Variants of a minibinder against a CBS domain protein

The target was a CBS domain protein from Alphaproteobacteria, and the sequence used may represent only one domain of it.

Target sequence: MSDTIARVRDYMVTDLVTLSPETEIIRAITTLLDAGVSGACVLDDEGNLVGVLSKRDGLKAALSAAYYKEWGGTVADLMSTELEVFDANLDLVSAAERFVKSAFRRFPVVEEGRLLGQVSRTDVLRALSLQWR

Starting binder, 93 residues: SNPDDFTLRDAEALFRAIQFLARVDAENGELEDPKELGRLKMLFQILAKMIANSSKRLRPKARRLVKEIDNASPEDVDEVLAKLEQLVIEFGQ

This is the structural model for those sequences.
């Protein structure tokens, strides 16, 4: 019997706040703030990951609305579309190496473009401690 | 610095933009339009909520102000702005 290294799918978080690209930006920002999250994955109607929206994006939108009366923006208009993600089958050691090399505190976890979950730096550290007690 | 952090400089910038919008809306009679008042109140609440999320110390005060803003009428706008300004000042302390 071989000892297998955990995969990202084995310890990822799956109960996530997500957004739709069609949602009005000010409403989306309120959703982030009310949920207490710093950002959220944006999914199309098929569950494909199409972007990420952050509270920083929200600040920019709020300033634009206040200063220029630009109210009509959507999540799609402001979301980040250059995304770094984990494949769901990425092994625990490779995930840890990605976090060592990255400033990102969390990554979406996808399989064939569909969002399955996310992992934080803390999730990986916890998984490592359990893997090699 | 962490690009996702909400800073005093961010709070001051947002407050000044909101204050400017409120003045323009008052001068143009737009505070009497429920849609325009609603938009202004949403921005008031966003500033208060950003401070609440960024400061455990101010969270209760900021959350009470969010509730006050829900019920604000056009006549309350200047009072709300004063309370928001004070909240921003305290955020920087």
């Amino acid at each position: 019997m071989s000892d297998t290294i955990a995969r990202v799918r084995d310890y990822m978080v799956t109960d996530l706040v997500t957004l739709s690209p069609e949602t009005e930006i000010i409403r989306a920002i309120t959703t982030l703030l009310d949920a207490g999250v710093s950002g959220a994955c944006v999914l199309d109607d098929e569950g494909n990951l199409v972007g990420v929206l952050s509270k920083r994006d929200g600040l920019k939108a709020a300033l634009s609305a206040a200063y220029y009366k630009e109210w009509g923006g959507t999540v799609a208009d402001l979301m980040s579309t250059e995304l770094e993600v984990f494949d769901a089958n990425l092994d625990l050691v490779s995930a840890a190496e990605r976090f060592v090399k990255s400033a990102f505190r969390r990554f979406p976890v996808v399989e064939e473009g569909r969002l399955l979950g996310q992992v934080s730096r803390t999730d990986v550290l916890r998984a490592l401690s359990l893997q090699w007690r | 610095s962490n690009p996702d952090d909400f800073t005093l400089r961010d709070a001051e910038a947002l407050f000044r933009a909101i204050q400017f919008l409120a003045r323009v809306d008052a001068e143009n009679g737009e505070l009497e339009d429920p849609k325009e008042l609603g938009r202004l109140k949403m921005l008031f609440q966003i500033l208060a909520k950003m401070i609440a999320n960024s400061s455990k110390r101010l969270r209760p005060k900021a959350r009470r102000l969010v509730k006050e803003i829900d019920n604000a009428s056009p006549e309350d706008v200047d009072e709300v702005l004063a309370k928001l300004e004070q909240l921003v000042i305290e955020f920087g302390q």

The site was mostly helical. On the target, Ile26, Leu33, Leu59, Ala62, Leu63 and Ala66 formed a nonpolar surface, accompanied by aromatic Tyr67 and Trp71 and charged Asp34, Arg56 and Lys69. All structures and effects on binding were computed, not measured. Each design was built from the best one so far, called the reference, and compared with it. All changes were in the binder.

1. The change p.Asn53Ile replaced a helix 2 asparagine that hydrogen-bonded to the backbone of target Leu33. In the prediction, this variant looked like a far worse binder than the reference. No reliable complex emerged. An isoleucine side chain cannot form that hydrogen bond, which may explain the loss.

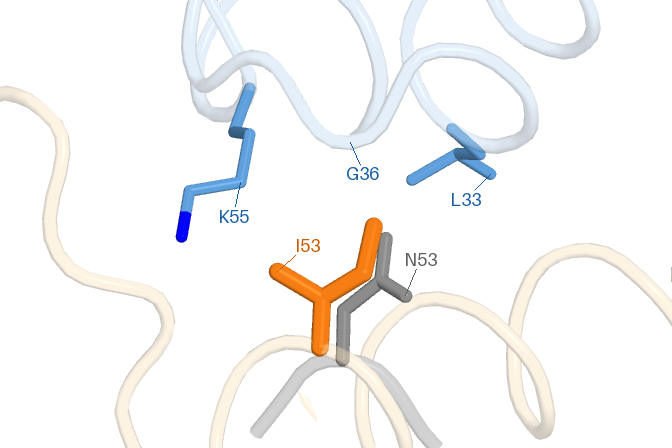
The p.Asn53Ile change, with the old side chain in gray, the new one in orange, and target Leu33, Gly36 and Lys55 in blue. These views use one predicted model apiece and draw its polar contacts as dashes; a bond that most other predictions lack is treated as absent in the text.

2. In helix 1, p.Ile18Arg replaced a residue that only grazed target Ala66. As a result, much of the predicted affinity was lost. The binder could not be placed with confidence, perhaps because a long, charged side chain was hard to accommodate beside the nonpolar surface.

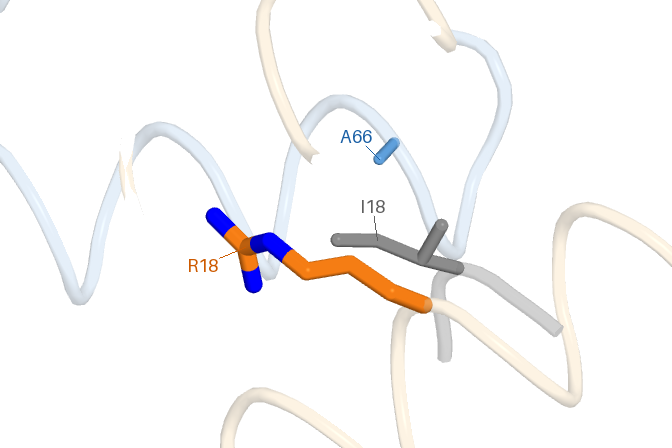
The p.Ile18Arg change beside target Ala66.

3. Binder Leu14, in helix 1, rested against target Leu59 and Ala62 before p.Leu14Phe. What the change produced was far weaker modelled binding. There was no dependable bound structure to inspect, but the ring was probably too bulky for the space that leucine filled.

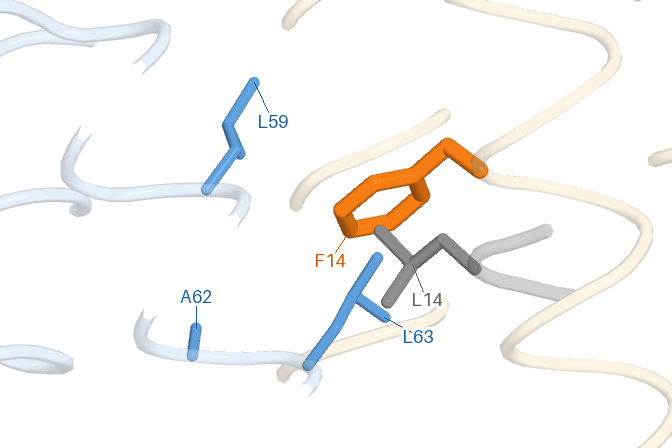
The p.Leu14Phe change with target Leu59, Ala62 and Leu63.

4. The change p.Ala17Lys lengthened a helix 1 side chain that lightly touched target Leu63 and Ala66. Honestly, the mutant looked like a large step backward in predicted binding. Its position on the target was uncertain. Lysine likely brought too much bulk and charge to a close, nonpolar spot.

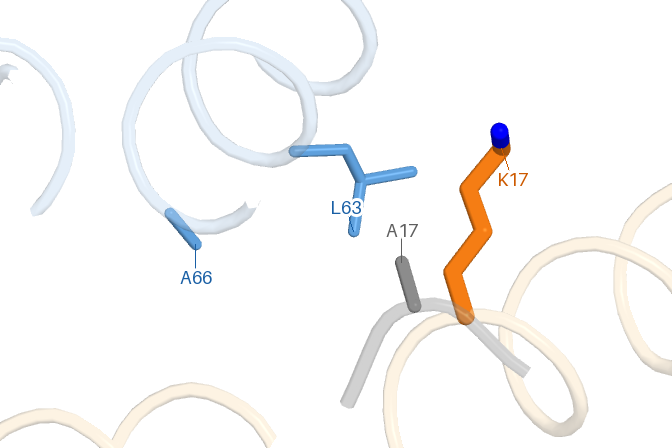
The p.Ala17Lys change with target Leu63 and Ala66.

5. Further along helix 1, p.Leu21Trp replaced a leucine lying against target Ala66 and Lys69. The change decreased the binder's predicted affinity. Tryptophan kept those partners and also reached target Tyr67 and Tyr68, so the contacts alone did not explain the decline. The rigid ring may have fitted awkwardly.

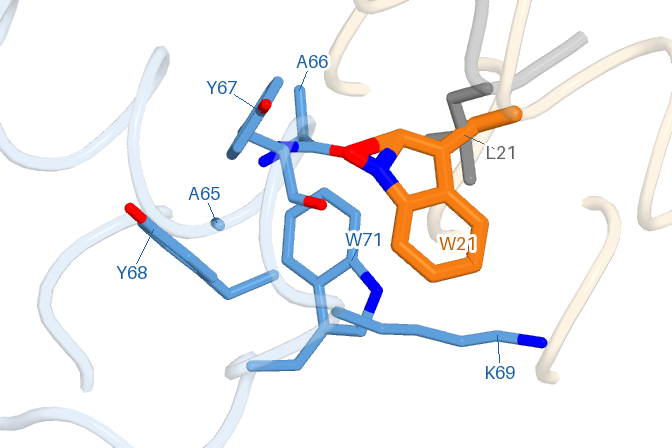
The p.Leu21Trp change with target Ala66, Tyr67, Tyr68 and Lys69.

6. In helix 3, p.Asn71Lys altered a residue with no lasting target contact. The variant looked like a better binder than the reference in the model. Binder Lys71 made no steady contact either, although binder Asp5 gained a salt bridge to target Arg105. Any benefit was presumably indirect. This design became the reference.

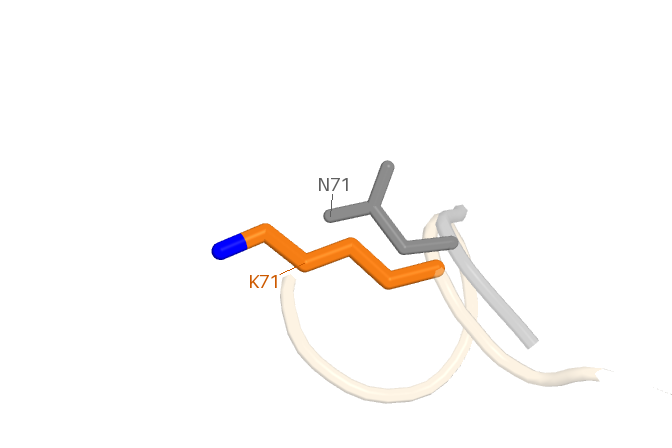
The p.Asn71Lys change, with no target residue near enough to draw.

7. This design combined p.Arg39Lys in helix 2 with p.Ile89Leu in helix 4. Binder Arg39 lay against target Trp71, while Ile89 had no consistent contact. As a result of the pair, predicted affinity was lost. Lys39 still met target Trp71, and Leu89 stayed out of the interface. Arginine's flat guanidinium group may suit the indole ring better, but the changes were not tested separately.

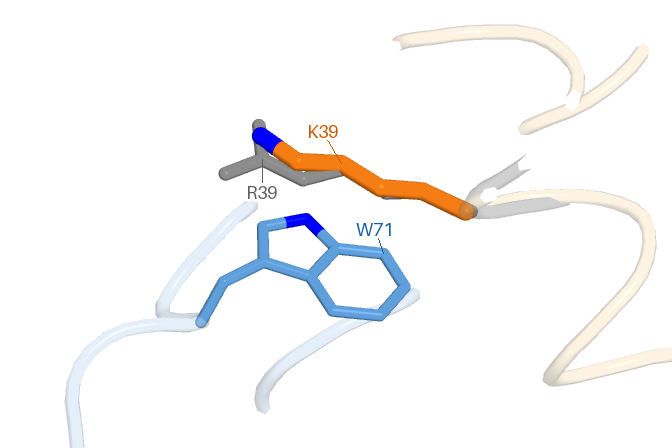
The p.Arg39Lys change beside target Trp71.

8. The change p.Glu32Gln removed a negative charge from a loop residue that had no steady partner on the target. What it produced was tighter predicted binding. Gln32 found no partner either, and the salt bridge from binder Asp5 to target Arg105 disappeared, so the contacts did not account for the gain. The reference now carried p.Glu32Gln and p.Asn71Lys.

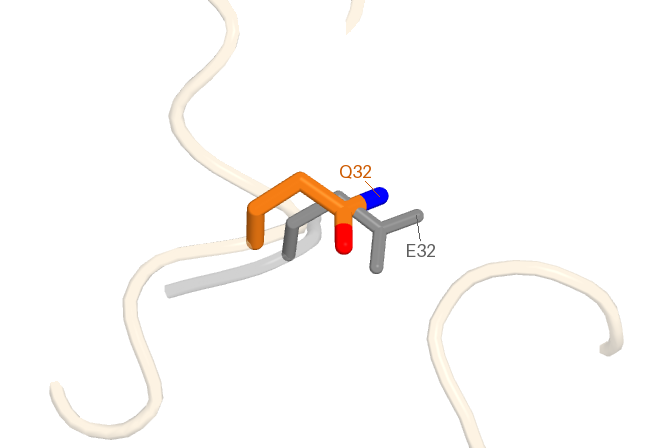
The p.Glu32Gln change, with no target residue within drawing range.

9. In helix 1, p.Phe20Ile removed a ring that sat against target Tyr67. Frankly, the modelled mutant looked like a major step backward. It gave no trustworthy complex. A shorter, branched side chain probably could not reproduce the broad contact between aromatic rings.

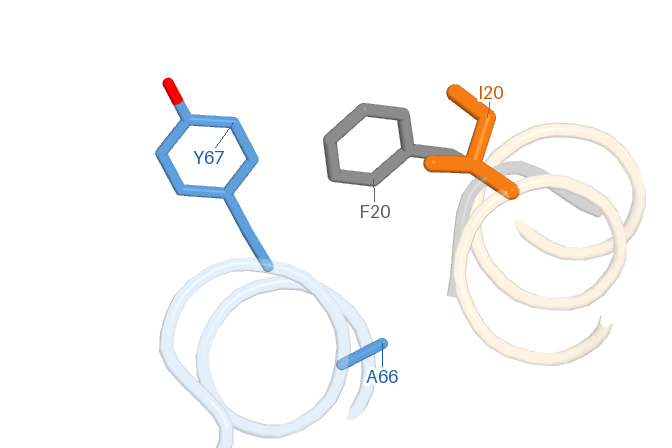
The p.Phe20Ile change with target Ala66 and Tyr67.

10. The change p.Arg39Val replaced the helix 2 arginine that leaned on target Trp71. It sharply decreased the binder's computed affinity, and no bound arrangement was convincing. Valine was probably too short to cover the indole, and it is also less favorable in a helix.

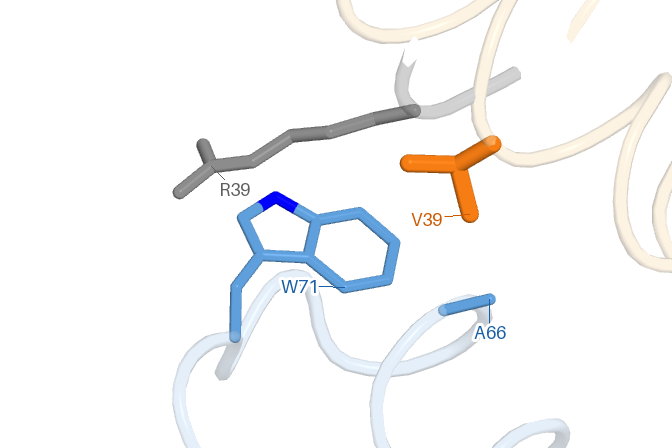
The p.Arg39Val change with target Ala66 and Trp71.

11. Here p.Asp10Gln accompanied p.Arg39Pro. Binder Asp10, in helix 1, formed a salt bridge with target Arg56 and touched target Leu59, while binder Arg39 met target Trp71. The variant looked like a much worse binder in the prediction, with no secure placement. Glutamine lacked the charge for the salt bridge and proline may have distorted helix 2, so either could have been responsible.

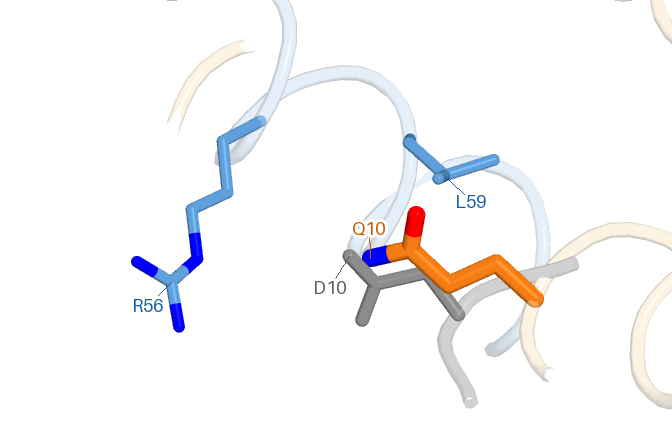
The p.Asp10Gln change with target Arg56 and Leu59.

12. The change p.Ile18Lys replaced the helix 1 isoleucine that brushed target Ala66. As a result, predicted affinity fell steeply, and the complex was too uncertain to interpret. Lysine and arginine had fared alike here, suggesting that Ile18 supplied useful nonpolar packing, possibly within the binder itself.

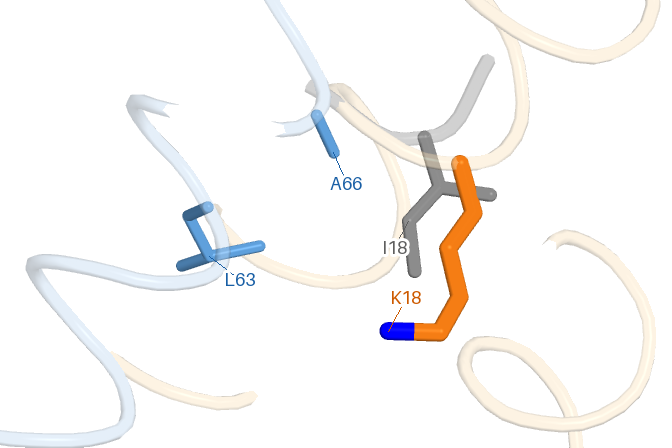
The p.Ile18Lys change with target Leu63 and Ala66.

13. This design paired p.Asp25Phe with p.Arg39Met. Binder Asp25, in helix 1, had a salt bridge to target Lys69, and binder Arg39 rested on target Trp71. What the pair produced was far weaker computed binding. No credible binding mode was found. Losing the charge pair, the arginine's contact with the ring, or both could have been the cause.

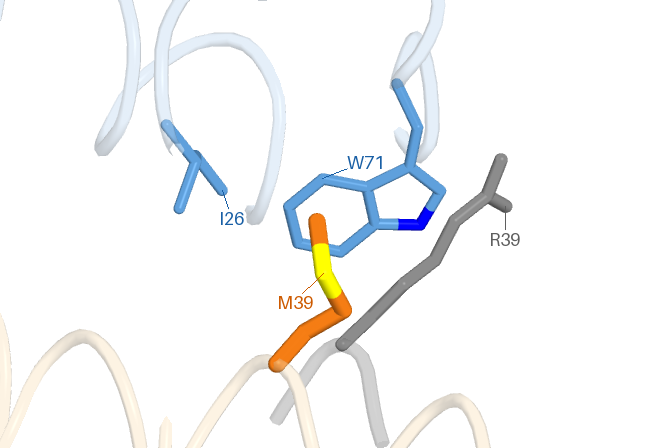
The p.Arg39Met change with target Ile26 and Trp71.

14. In helix 1, p.Leu21Phe replaced the leucine in contact with target Ala66 and Lys69. Honestly, this mutant looked like a large setback for predicted binding. Phenylalanine retained those partners and added target Trp71. As with tryptophan, wider contact brought no benefit, perhaps because a ring had an unsuitable shape for this position.

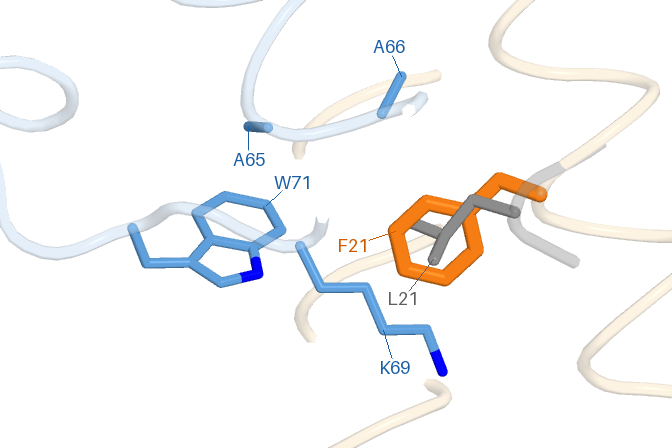
The p.Leu21Phe change with target Ala65, Ala66, Lys69 and Trp71.

15. The changes p.Asp5Asn and p.Phe20Trp came together. Binder Asp5, in a loop, had a backbone hydrogen bond with target Arg56, and binder Phe20 lay against target Tyr67. The pair greatly decreased the binder's expected affinity. Asn5 only skimmed target Arg56, whereas Trp20 kept the tyrosine contact. The lost hydrogen bond was a plausible cause, though the larger ring may have contributed.

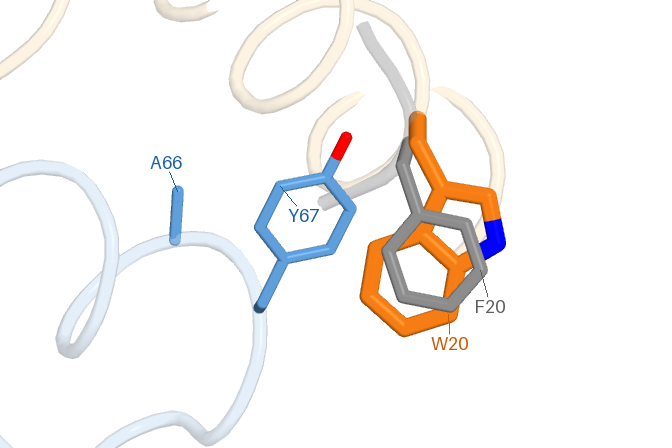
The p.Phe20Trp change with target Ala66 and Tyr67.

16. Both p.Asp10Leu and p.Leu21Tyr fell in helix 1. The aspartate had paired with target Arg56 and touched target Leu59, and the leucine had met target Ala66 and Lys69. The modelled variant looked like a far worse binder than the reference. Its docking was unresolved. It had given up a salt bridge and again placed a ring at position 21, and both may have hurt.

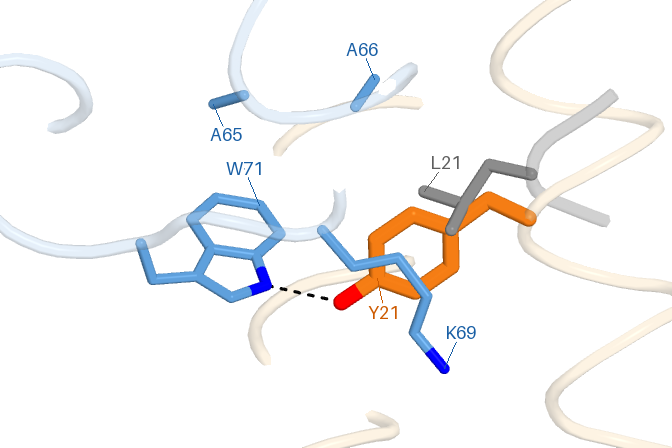
The p.Leu21Tyr change with target Ala65, Ala66, Lys69 and Trp71.

17. Also in helix 1, p.Arg16Asn accompanied p.Leu21Arg. Binder Arg16 grazed target Tyr67, and binder Leu21 rested on target Ala66 and Lys69. As a result of the pair, predicted affinity was gained. Asn16 still only grazed the tyrosine, while Arg21 kept leucine's contacts and hydrogen-bonded to the backbone of target Ala66 and Tyr67. Target Lys69 lost its salt bridge with binder Asp25 and gained one with binder Glu36. The new hydrogen bonds may have outweighed repulsion between Arg21 and that nearby lysine, although neither change was tested alone. This design became the reference.

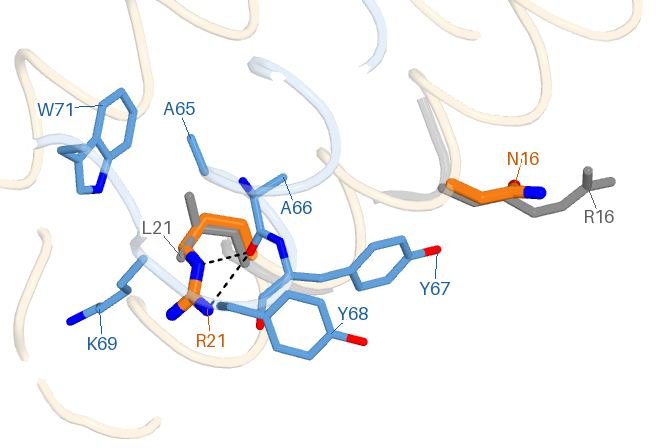
The p.Leu21Arg and p.Arg16Asn changes with target Ala66, Tyr67, Tyr68 and Lys69.

The best design overall carried p.Arg16Asn, p.Leu21Arg, p.Glu32Gln and p.Asn71Lys. It was predicted to bind far better than the start, and its interface was modelled with confidence.

Final sequence: SNPDDFTLRDAEALFNAIQFRARVDAENGELQDPKELGRLKMLFQILAKMIANSSKRLRPKARRLVKEIDKASPEDVDEVLAKLEQLVIEFGQ

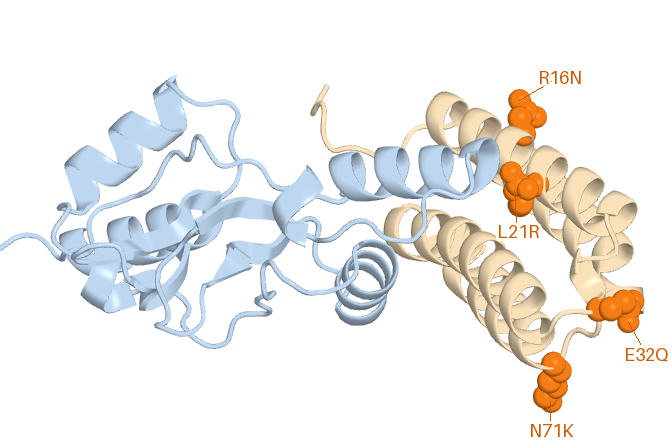
The whole final complex, with the target in pale blue, the binder in pale orange, and side chains that differ from the start as orange spheres.

Against this target, the predictions favored a closely fitted nonpolar center on the binder: leucine at 14 against target Leu59, Ala62 and Leu63, a small residue at 17 and a nonpolar one at 18. They also favored phenylalanine at 20 against target Tyr67 and arginine at 39 against target Trp71. Binder Met42, Leu43, Ile46 and Met50 extended the nonpolar face, and Lys49 paired with target Asp34, but these were never varied.

Around that center, the predictions favored matched polar groups, with asparagine at 53 reaching the backbone of target Leu33. Evidence from paired changes pointed, less firmly, to aspartates at 5 and 10 facing target Arg105 and Arg56, and to arginine at 21 as a flexible hydrogen-bond donor, with acidic binder residues near target Lys69. Binder Gln32 and Lys71 were favored without any steady target contact. The predictions argued against aromatic rings at 14 or 21, positive charges at 17 or 18, isoleucine at 20 or 53, and giving up the arginine at 39.